# Notes on a designed binder for a MADF domain

## The target and its site

The target is a MADF domain-containing protein from Obtectomera, a group of moths and butterflies; the sequence may be one domain of it. MADF domains are best known for binding DNA.

Target sequence: MANNMSNEETFKFIELYQSENCLWNPKNKYHKSKNVINDSWKRIADTMGVPVHEIKKKKESLMTTFRTNMKKKI

The binder is a small protein of 81 residues built mainly from helices.

Starting binder sequence: MSEKLKKLKEEAAEVLIDFLEEELPEFSEEKKEKVKRKIKEYVSSFEESDAGVLAGIILVKSNPSDDDKRIIKEFLKRLAQ

This is the structural model for those sequences.
């Protein structure tokens, strides 16, 4: 897995993601609120110093990594 | 030994166990216990270079697509064999 995303950036992203309860908790009353969800992604992006679309790309790259690993499991 | 890596492993295992309980409730208690043991072995094998895999597992929890659910269910079924 060679890309510009470091292990430290991955740890930081996950910590920020986990702090945004509305992004991951289906029981959060704002989980389906587009404005609240967009604000949550904006906060993560601002903290990491990149545009929101780059954070969303990072999330998709991590999702692809997980899918590939699970399909390969012995 | 990274404390952050240990936390990711614990959280990823919890996500997979939750999927097992929610998506494969028809598994016997014996089969569920075998799969839970295998889940813990799976995440335990990861190193820091695998942080992306663990992160992806944590990320899928919030809004898994039908394909994500299928991939995870097939993985858990393979662990049960």
């Amino acid at each position: 897995m060679a890309n510009n995303m470091s292990n430290e950036e991955t740890f930081k992203f996950i910590e920020l993601y986990q702090s945004e309860n509305c992004l991951w908790n289906p029981k959060n009353k704002y989980h389906k609120s587009k404005n609240v969800i967009n604000d949550s992604w904006k906060r993560i992006a601002d903290t990491m110093g990149v545009p929101v679309h780059e954070i969303k790309k990072k999330k998709e790259s991590l999702m692809t990594t997980f899918r590939t690993n699970m399909k390969k499991k012995i | 030994m990274s404390e952050k890596l240990k936390k990711l492993k614990e959280e990823a295992a919890e996500v997979l166990i939750d999927f097992l309980e929610e998506e494969l409730p028809e598994f016997s208690e014996e089969k569920k216990e075998k799969v839970k043991r295998k889940i813990k072995e799976y995440v335990s094998s990861f190193e820091e270079s695998d942080a992306g895999v663990l992160a992806g597992i944590i990320l899928v929890k919030s809004n898994p697509s039908d394909d994500d659910k299928r991939i995870i269910k097939e993985f858990l079924k393979r662990l049960a064999q």

The site lies mostly on target helices. Its greasy and aromatic part includes F11, F13, I14, Y17, L62, M63, F66 and M70. Around these sit polar residues such as N7, Q18 and N69, and positive ones such as K59, R67 and K73. Binder helix 3 covers much of the greasy part, while helices 1 and 4 and the loop after helix 2 reach the surroundings.

Structures and outcomes here are all computed: each effect is read from the interface of a predicted complex, and no experiment has confirmed any of them. Each trial was compared with the working design, the best one so far.

## Helix 1 and the loop after helix 2

Trial 1 was K4P, in binder helix 1. The lysine lay against target F11 and formed a salt bridge with target E15. Predicted binding was unchanged, and the working design stayed as it was. The proline still touched F11 but, having no charge, lost the salt bridge, which suggests that this charge pair counted for little.

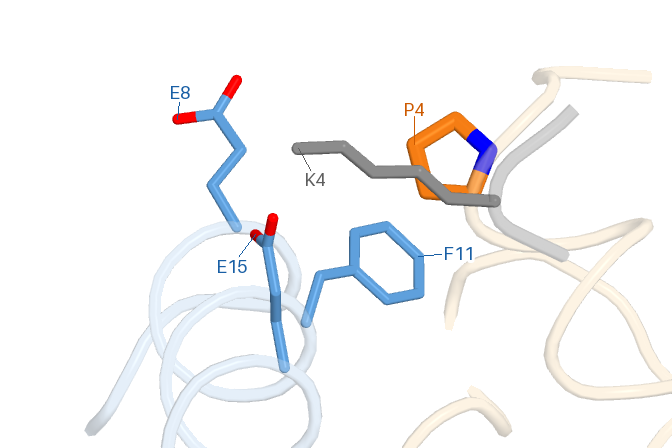
Close-up of K4P, with the old side chain in gray, the new one in orange and target residues E8, F11 and E15 in blue. Only one of the repeated predictions is pictured each time, with dashes for its possible hydrogen bonds; a bond that most other predictions lack is treated as absent in the text.

Trial 2 was F46L, in the loop, where the phenylalanine rested on target N69. Predicted affinity again held level, and the substitution was not carried forward. The smaller leucine had no steady contact with the target, but binder Y42 and I71 now touched target M70, which may have made up for the loss.

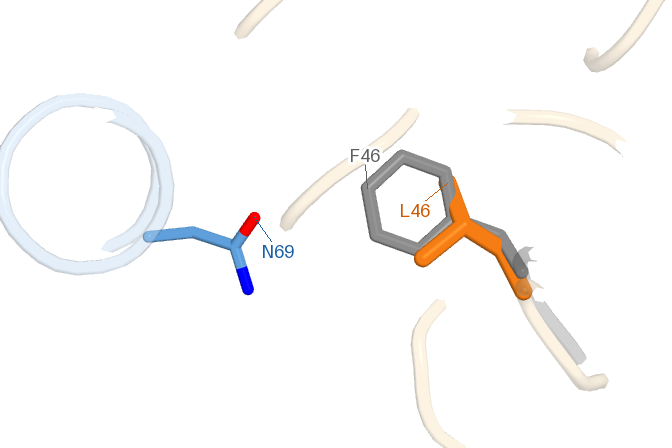
Close-up of F46L beside target residue N69.

## Helix 3 and its neighbors

Trial 3 combined E48Y, A55Y, I57L and L59W. In the working design, the backbone of E48 hydrogen-bonded to target N7, A55 touched I14 and L62, and I57 touched F66 and M70. L59 sat among F13, I14, Y17, K59 and L62. The predicted effect was strongly negative, and the set was dropped. Y48 kept the backbone bond and Y55 reached T10 and F11, but L57 lost M70 and W59 lost I14 and L62. The two large aromatics may have been too bulky for this face, though the trial cannot say which substitution did the harm.

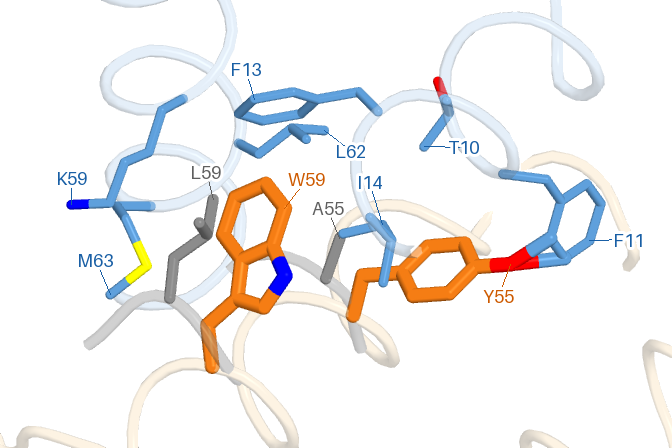
Close-up of L59W and A55Y with target residues T10, F11, F13, I14, K59, L62 and M63.

Trial 4 combined L24M, A51T, K61R and R78Q. L24, in a loop, had no steady target contact. A51 touched target F11, K61 only grazed W24, and the side chain of R78 hydrogen-bonded to the backbone of M70. Predicted binding improved, and all four substitutions entered the working design. T51 now touched T10 as well as F11, R61 lay against W24, and Q78 bonded to the backbone of K73 and touched I74. These added contacts may have helped, but the gain belongs to the set.

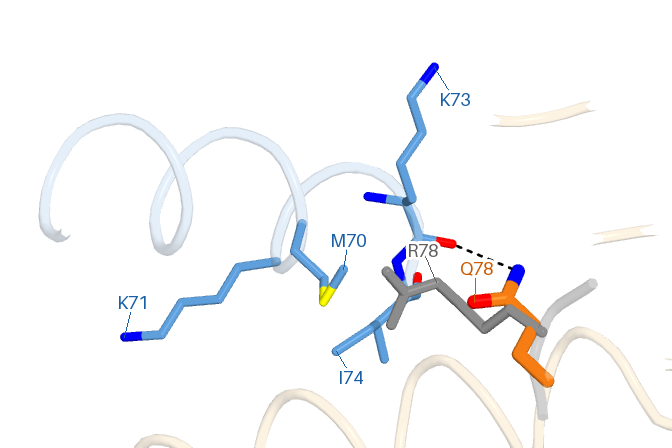
Close-up of R78Q with target residues M70, K71, K73 and I74.

Trial 5 brought together Y42W, L59I, S62M and E74Y. Y42 hydrogen-bonded to target N69 and touched M70 and K73; L59 still sat in its greasy cluster; S62 touched Y17, and E74 touched I74. Predicted affinity fell, so the working design was kept. W42 held only M70, I59 lost I14, Y17 and K59, and Y74 moved to K71. M62 gained Q18 and W24, which did not rescue the set. The lost hydrogen bond at position 42 may have contributed.

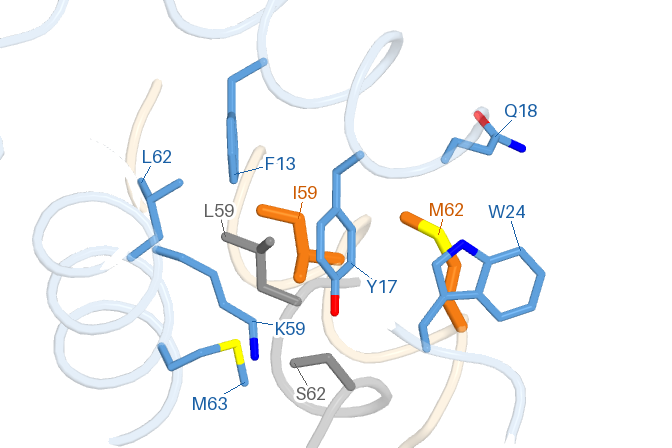
Close-up of L59I and S62M with target residues F13, Y17, Q18, W24, K59, L62 and M63.

## Helix 1, the loop and the helix 3 core

Trial 6 joined L5R, E11T, F46K and I58L. L5 only grazed target F11, E11 hydrogen-bonded to Q18, F46 lay against N69, and I58 touched I14 and Y17. The predicted effect was negative, and none of the four was kept. R5 now rested on F11 and K46 hydrogen-bonded to N69, but T11 merely brushed Q18 and L58 exchanged its two partners for Q18. The shorter, uncharged threonine probably could not replace the glutamate, although its share of the loss is unknown.

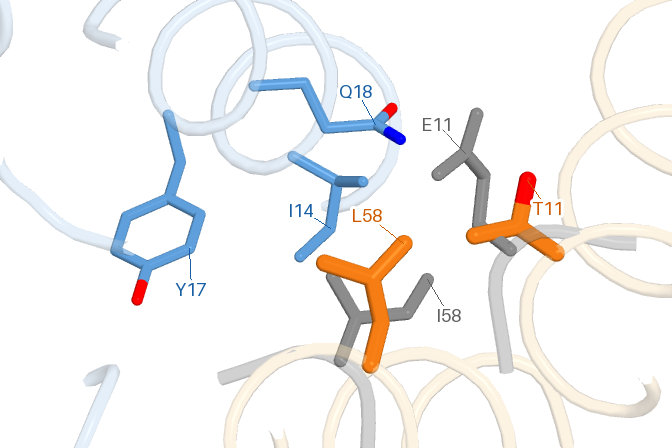
Close-up of I58L and E11T with target residues I14, Y17 and Q18.

Trial 7 was F46M alone, at the loop residue resting on target N69. Predicted binding was reduced, and F46 stayed. The methionine scarcely met N69, and binder Y42 and I71 both lost M70. A weaker hold on N69 cannot be the whole reason, since leucine lost that contact in the starting design at no predicted cost.

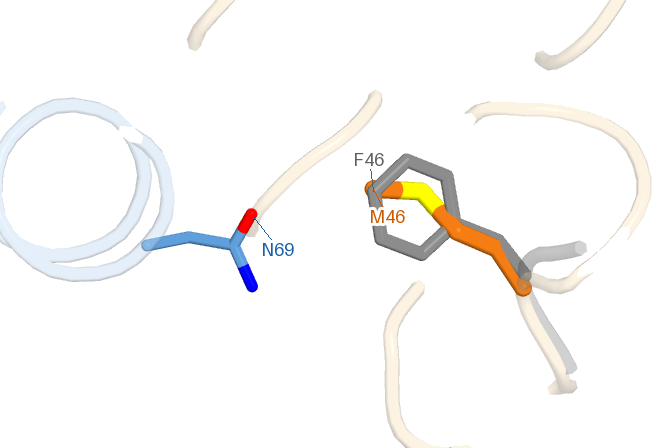
Close-up of F46M beside target residue N69.

Trial 8 combined M1V, T51H, L59Y and V60I. M1 touched target F11, T51 touched T10 and F11, L59 held its greasy cluster, and V60 lay against M63 and F66. Predicted affinity fell sharply, and the working design stood. Yet H51 gained a hydrogen bond to N7, Y59 kept every old partner and added M63, and I60 kept both of its own. Only V1 lost its contact outright, so the contacts do not explain so large a drop.

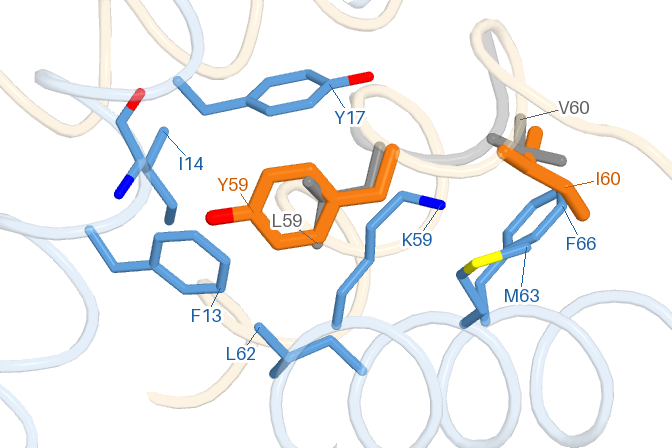
Close-up of L59Y and V60I with target residues F13, I14, Y17, K59, L62, M63 and F66.

Trial 9 combined G56W, S62E, E74M and F75M. G56 lay close to target L62, M63 and F66 without firm contact, S62 touched Y17, E74 touched I74, and F75 touched M70 and K73. The predicted effect was again strongly negative, and the set was rejected. The model could not place this binder on the target with any confidence, so there are no new contacts to interpret. Tryptophan in place of glycine is a very large increase in size and a plausible contributor, but nothing isolates it.

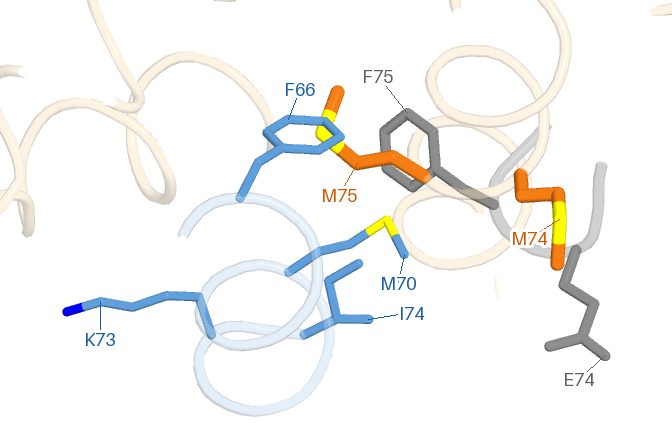
Close-up of F75M and E74M with target residues F66, M70, K73 and I74.

## Position 62, Y42 and V53

Trial 10 was S62G, near the end of helix 3, where the serine touched target Y17. Predicted binding improved, and G62 joined the working design. The backbone of G62 now hydrogen-bonded to target H31, the backbone of L59 bonded to Y17, and I58 reached Q18, while M1 lost F11. With no side chain, glycine may simply leave more room here.

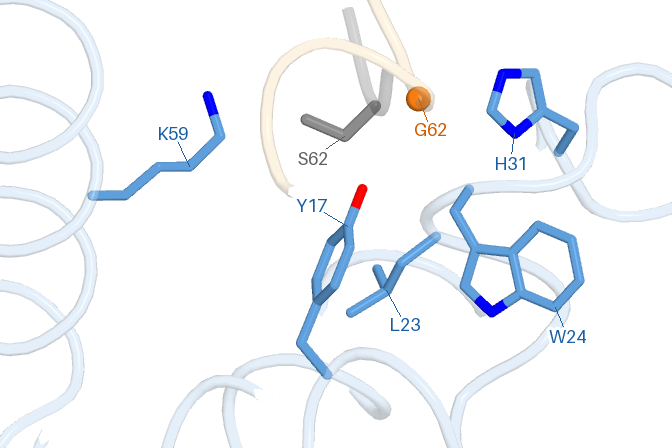
Close-up of S62G with target residues Y17, L23, W24, H31 and K59.

Trial 11 was Y42F, in helix 2. The tyrosine hydrogen-bonded to target N69 and touched M70 and K73. Predicted affinity dropped by a large margin, and Y42 was retained. F42 still touched M70 and K73 but, lacking the hydroxyl, could not bond to N69. That missing bond is the likeliest reason, although L16 also lost M70 and F46 lost N69.

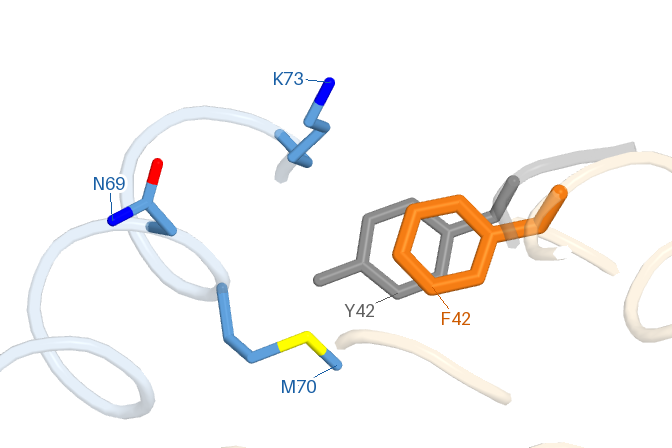
Close-up of Y42F with target residues N69, M70 and K73.

Trial 12 combined L8M, E11Y, F46N and E48L. L8 lay against target F11 and I14, E11 hydrogen-bonded to Q18, F46 touched N69, and the backbone of E48 bonded to N7. The outcome was a predicted loss of binding, so nothing was carried forward. M8 lost I14, while N46 and L48 had no steady contact. Y11 did gain I14 and a hydrogen bond to E15, but Y42 lost its bond to N69. That last loss may matter, given the result of Y42F.

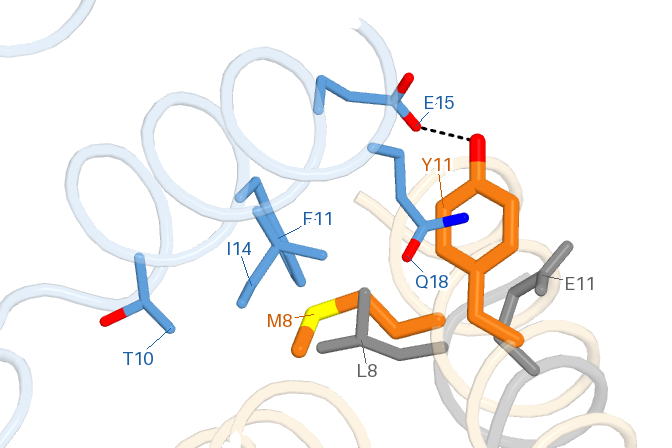
Close-up of E11Y and L8M with target residues T10, F11, I14, E15 and Q18.

Trial 13 was V53L, in helix 3, where the valine touched target N69. The predicted effect was negative, and the valine remained. L53 kept N69, but its neighbors shifted: Y42 bonded to the backbone of M70 instead of to N69, F46 moved from N69 to K73, and I58 lost Y17. A new salt bridge between binder D50 and target K73 did not compensate. The larger leucine may have crowded this spot.

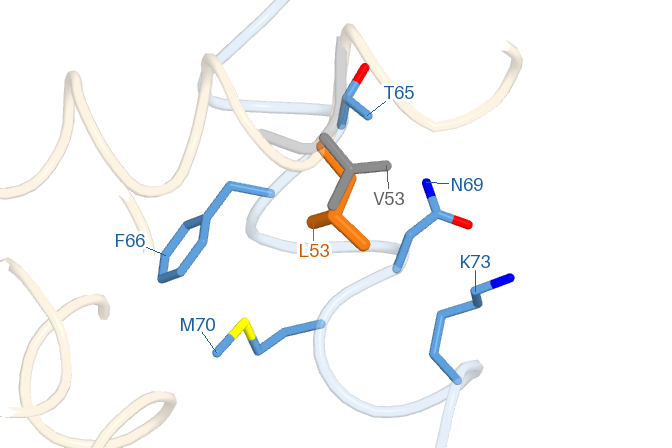
Close-up of V53L with target residues T65, F66, N69, M70 and K73.

Trial 14 was G62D, replacing the glycine whose backbone bonded to target H31. Predicted affinity fell, and G62 stayed. The aspartate formed a salt bridge with K59 and touched Y17, as its charge would allow, but the backbone bonds from position 62 to H31 and from L59 to Y17 were both gone. The added side chain probably cost more than its charge pair returned.

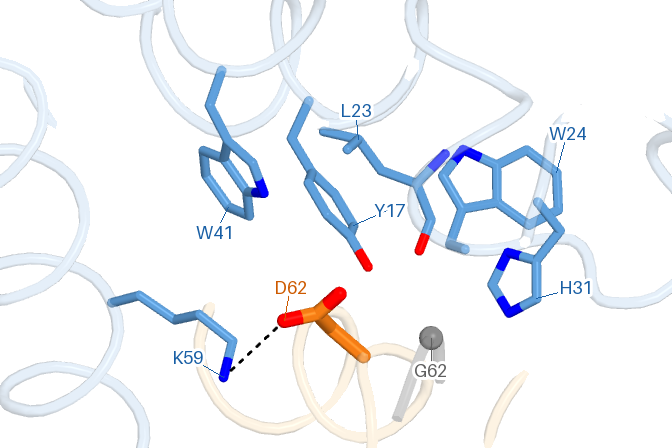
Close-up of G62D with target residues Y17, L23, W24, H31, W41 and K59.

## Helix 4, helix 1 and the start of helix 3

Trial 15 was I71Q, in helix 4, where the isoleucine touched target R67, M70 and K71. Predicted binding was unchanged, and the working design kept its isoleucine. The polar glutamine only skimmed the same three residues. L16 and Y42 lost M70, while M1 regained F11 and V53 reached F66, so gains elsewhere may have balanced the losses.

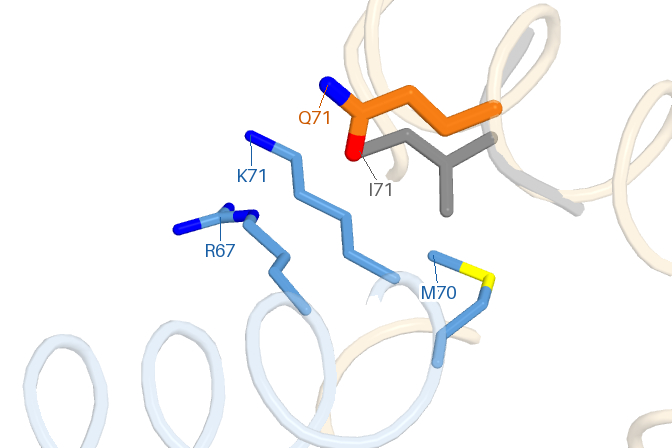
Close-up of I71Q with target residues R67, M70 and K71.

Trial 16 combined L5Y, L8F, E48D and F75M. L5 grazed target F11, L8 touched F11 and I14, the backbone of E48 bonded to N7, and F75 touched M70, K73 and I74. Predicted binding was greatly reduced, and the set was set aside. Y5 and F8 gained contacts and D48 kept its backbone bond, but M75 lost K73 and Y42 again gave up N69 for the backbone of M70. The lost bond to N69 may be part of the cause.

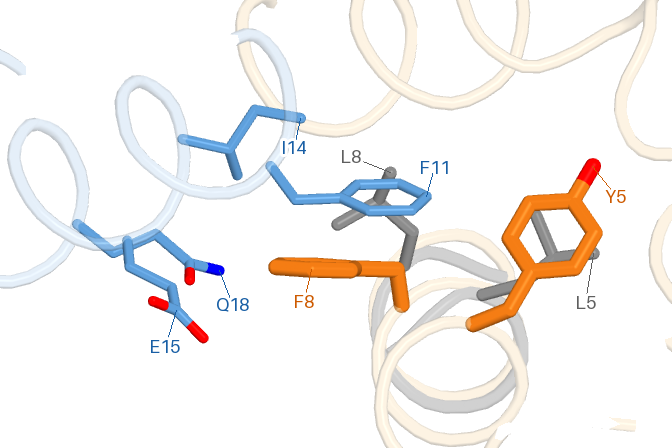
Close-up of L8F and L5Y with target residues F11, I14, E15 and Q18.

Trial 17 combined L5F, L8I, G52A and Q78R. L5 and L8 were placed as before, G52 came near target L62 and T65 without firm contact, and Q78 touched I74. The set lowered predicted affinity and was not adopted. F5 still only grazed F11, I8 lost I14, A52 now touched T65, and R78 returned to the backbone of M70. The weaker hold of I8 may have contributed, but the four cannot be separated.

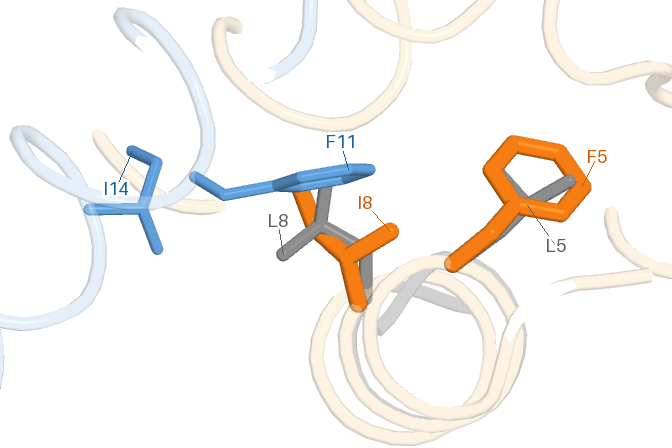
Close-up of L8I and L5F with target residues F11 and I14.

Trial 18 was G52L, at the start of helix 3, again beside target L62 and T65. The predicted effect was strongly negative, and G52 stayed. The leucine made firm contact with T10 and L62, yet I58 lost Y17. Its bulk was probably poorly tolerated where glycine had been.

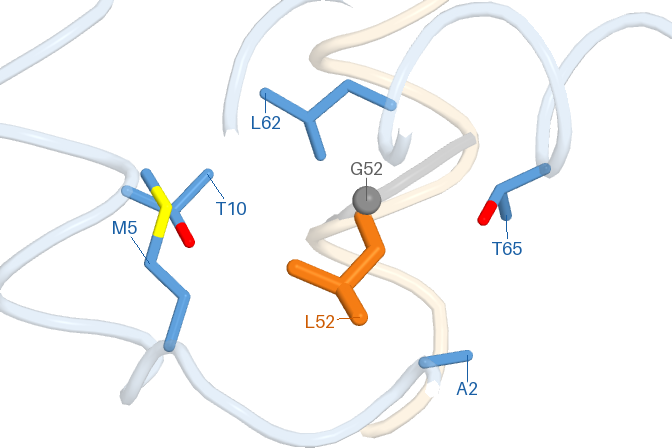
Close-up of G52L with target residues A2, M5, T10, L62 and T65.

## The resulting complex

The best design was the one from trial 10, carrying L24M, A51T, K61R, S62G and R78Q. Its predicted binding was far better than that of the starting design.

Final binder sequence: MSEKLKKLKEEAAEVLIDFLEEEMPEFSEEKKEKVKRKIKEYVSSFEESDTGVLAGIILVRGNPSDDDKRIIKEFLKQLAQ

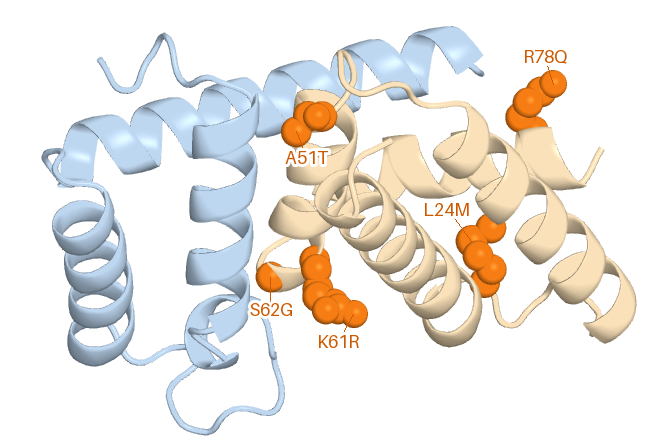
The whole final complex, with the target in pale blue, the binder in pale orange and the side chains that differ from the start as orange spheres.

## What this target wants from a binder

The predictions favor a helix that lays mid-sized greasy side chains over target F13, I14, Y17, L62, M63 and F66. Binder L59 is central: tryptophan, isoleucine and tyrosine there all came in losing sets, so leucine looks best, though it was never tested alone. V53 is better supported, since leucine alone lowered predicted binding.

Small residues matter just as much on this helix. Glycine is favored at position 62, ahead of serine and aspartate in single trials. It is also favored at position 52, where leucine alone was costly. Position 56 probably needs glycine too, but tryptophan was tried there only in a set.

Y42 should keep both its ring and its hydroxyl, to touch M70 and K73 and to bond to N69. On helix 1, L8 against F11 and I14 and E11 facing Q18 are sensible choices, as every set that changed them did worse. The same holds for F75 near M70 and K73.

Some positions are more forgiving. K4P and I71Q changed nothing in the predictions, and F46 accepted leucine but not methionine. T51, R61 and Q78 arrived in a set that improved the design, so their separate value is unknown.

Above all, the predictions warn against judging a substitution by its new contacts alone. G62D gained a salt bridge and G52L gained greasy contacts, yet both were predicted to weaken binding.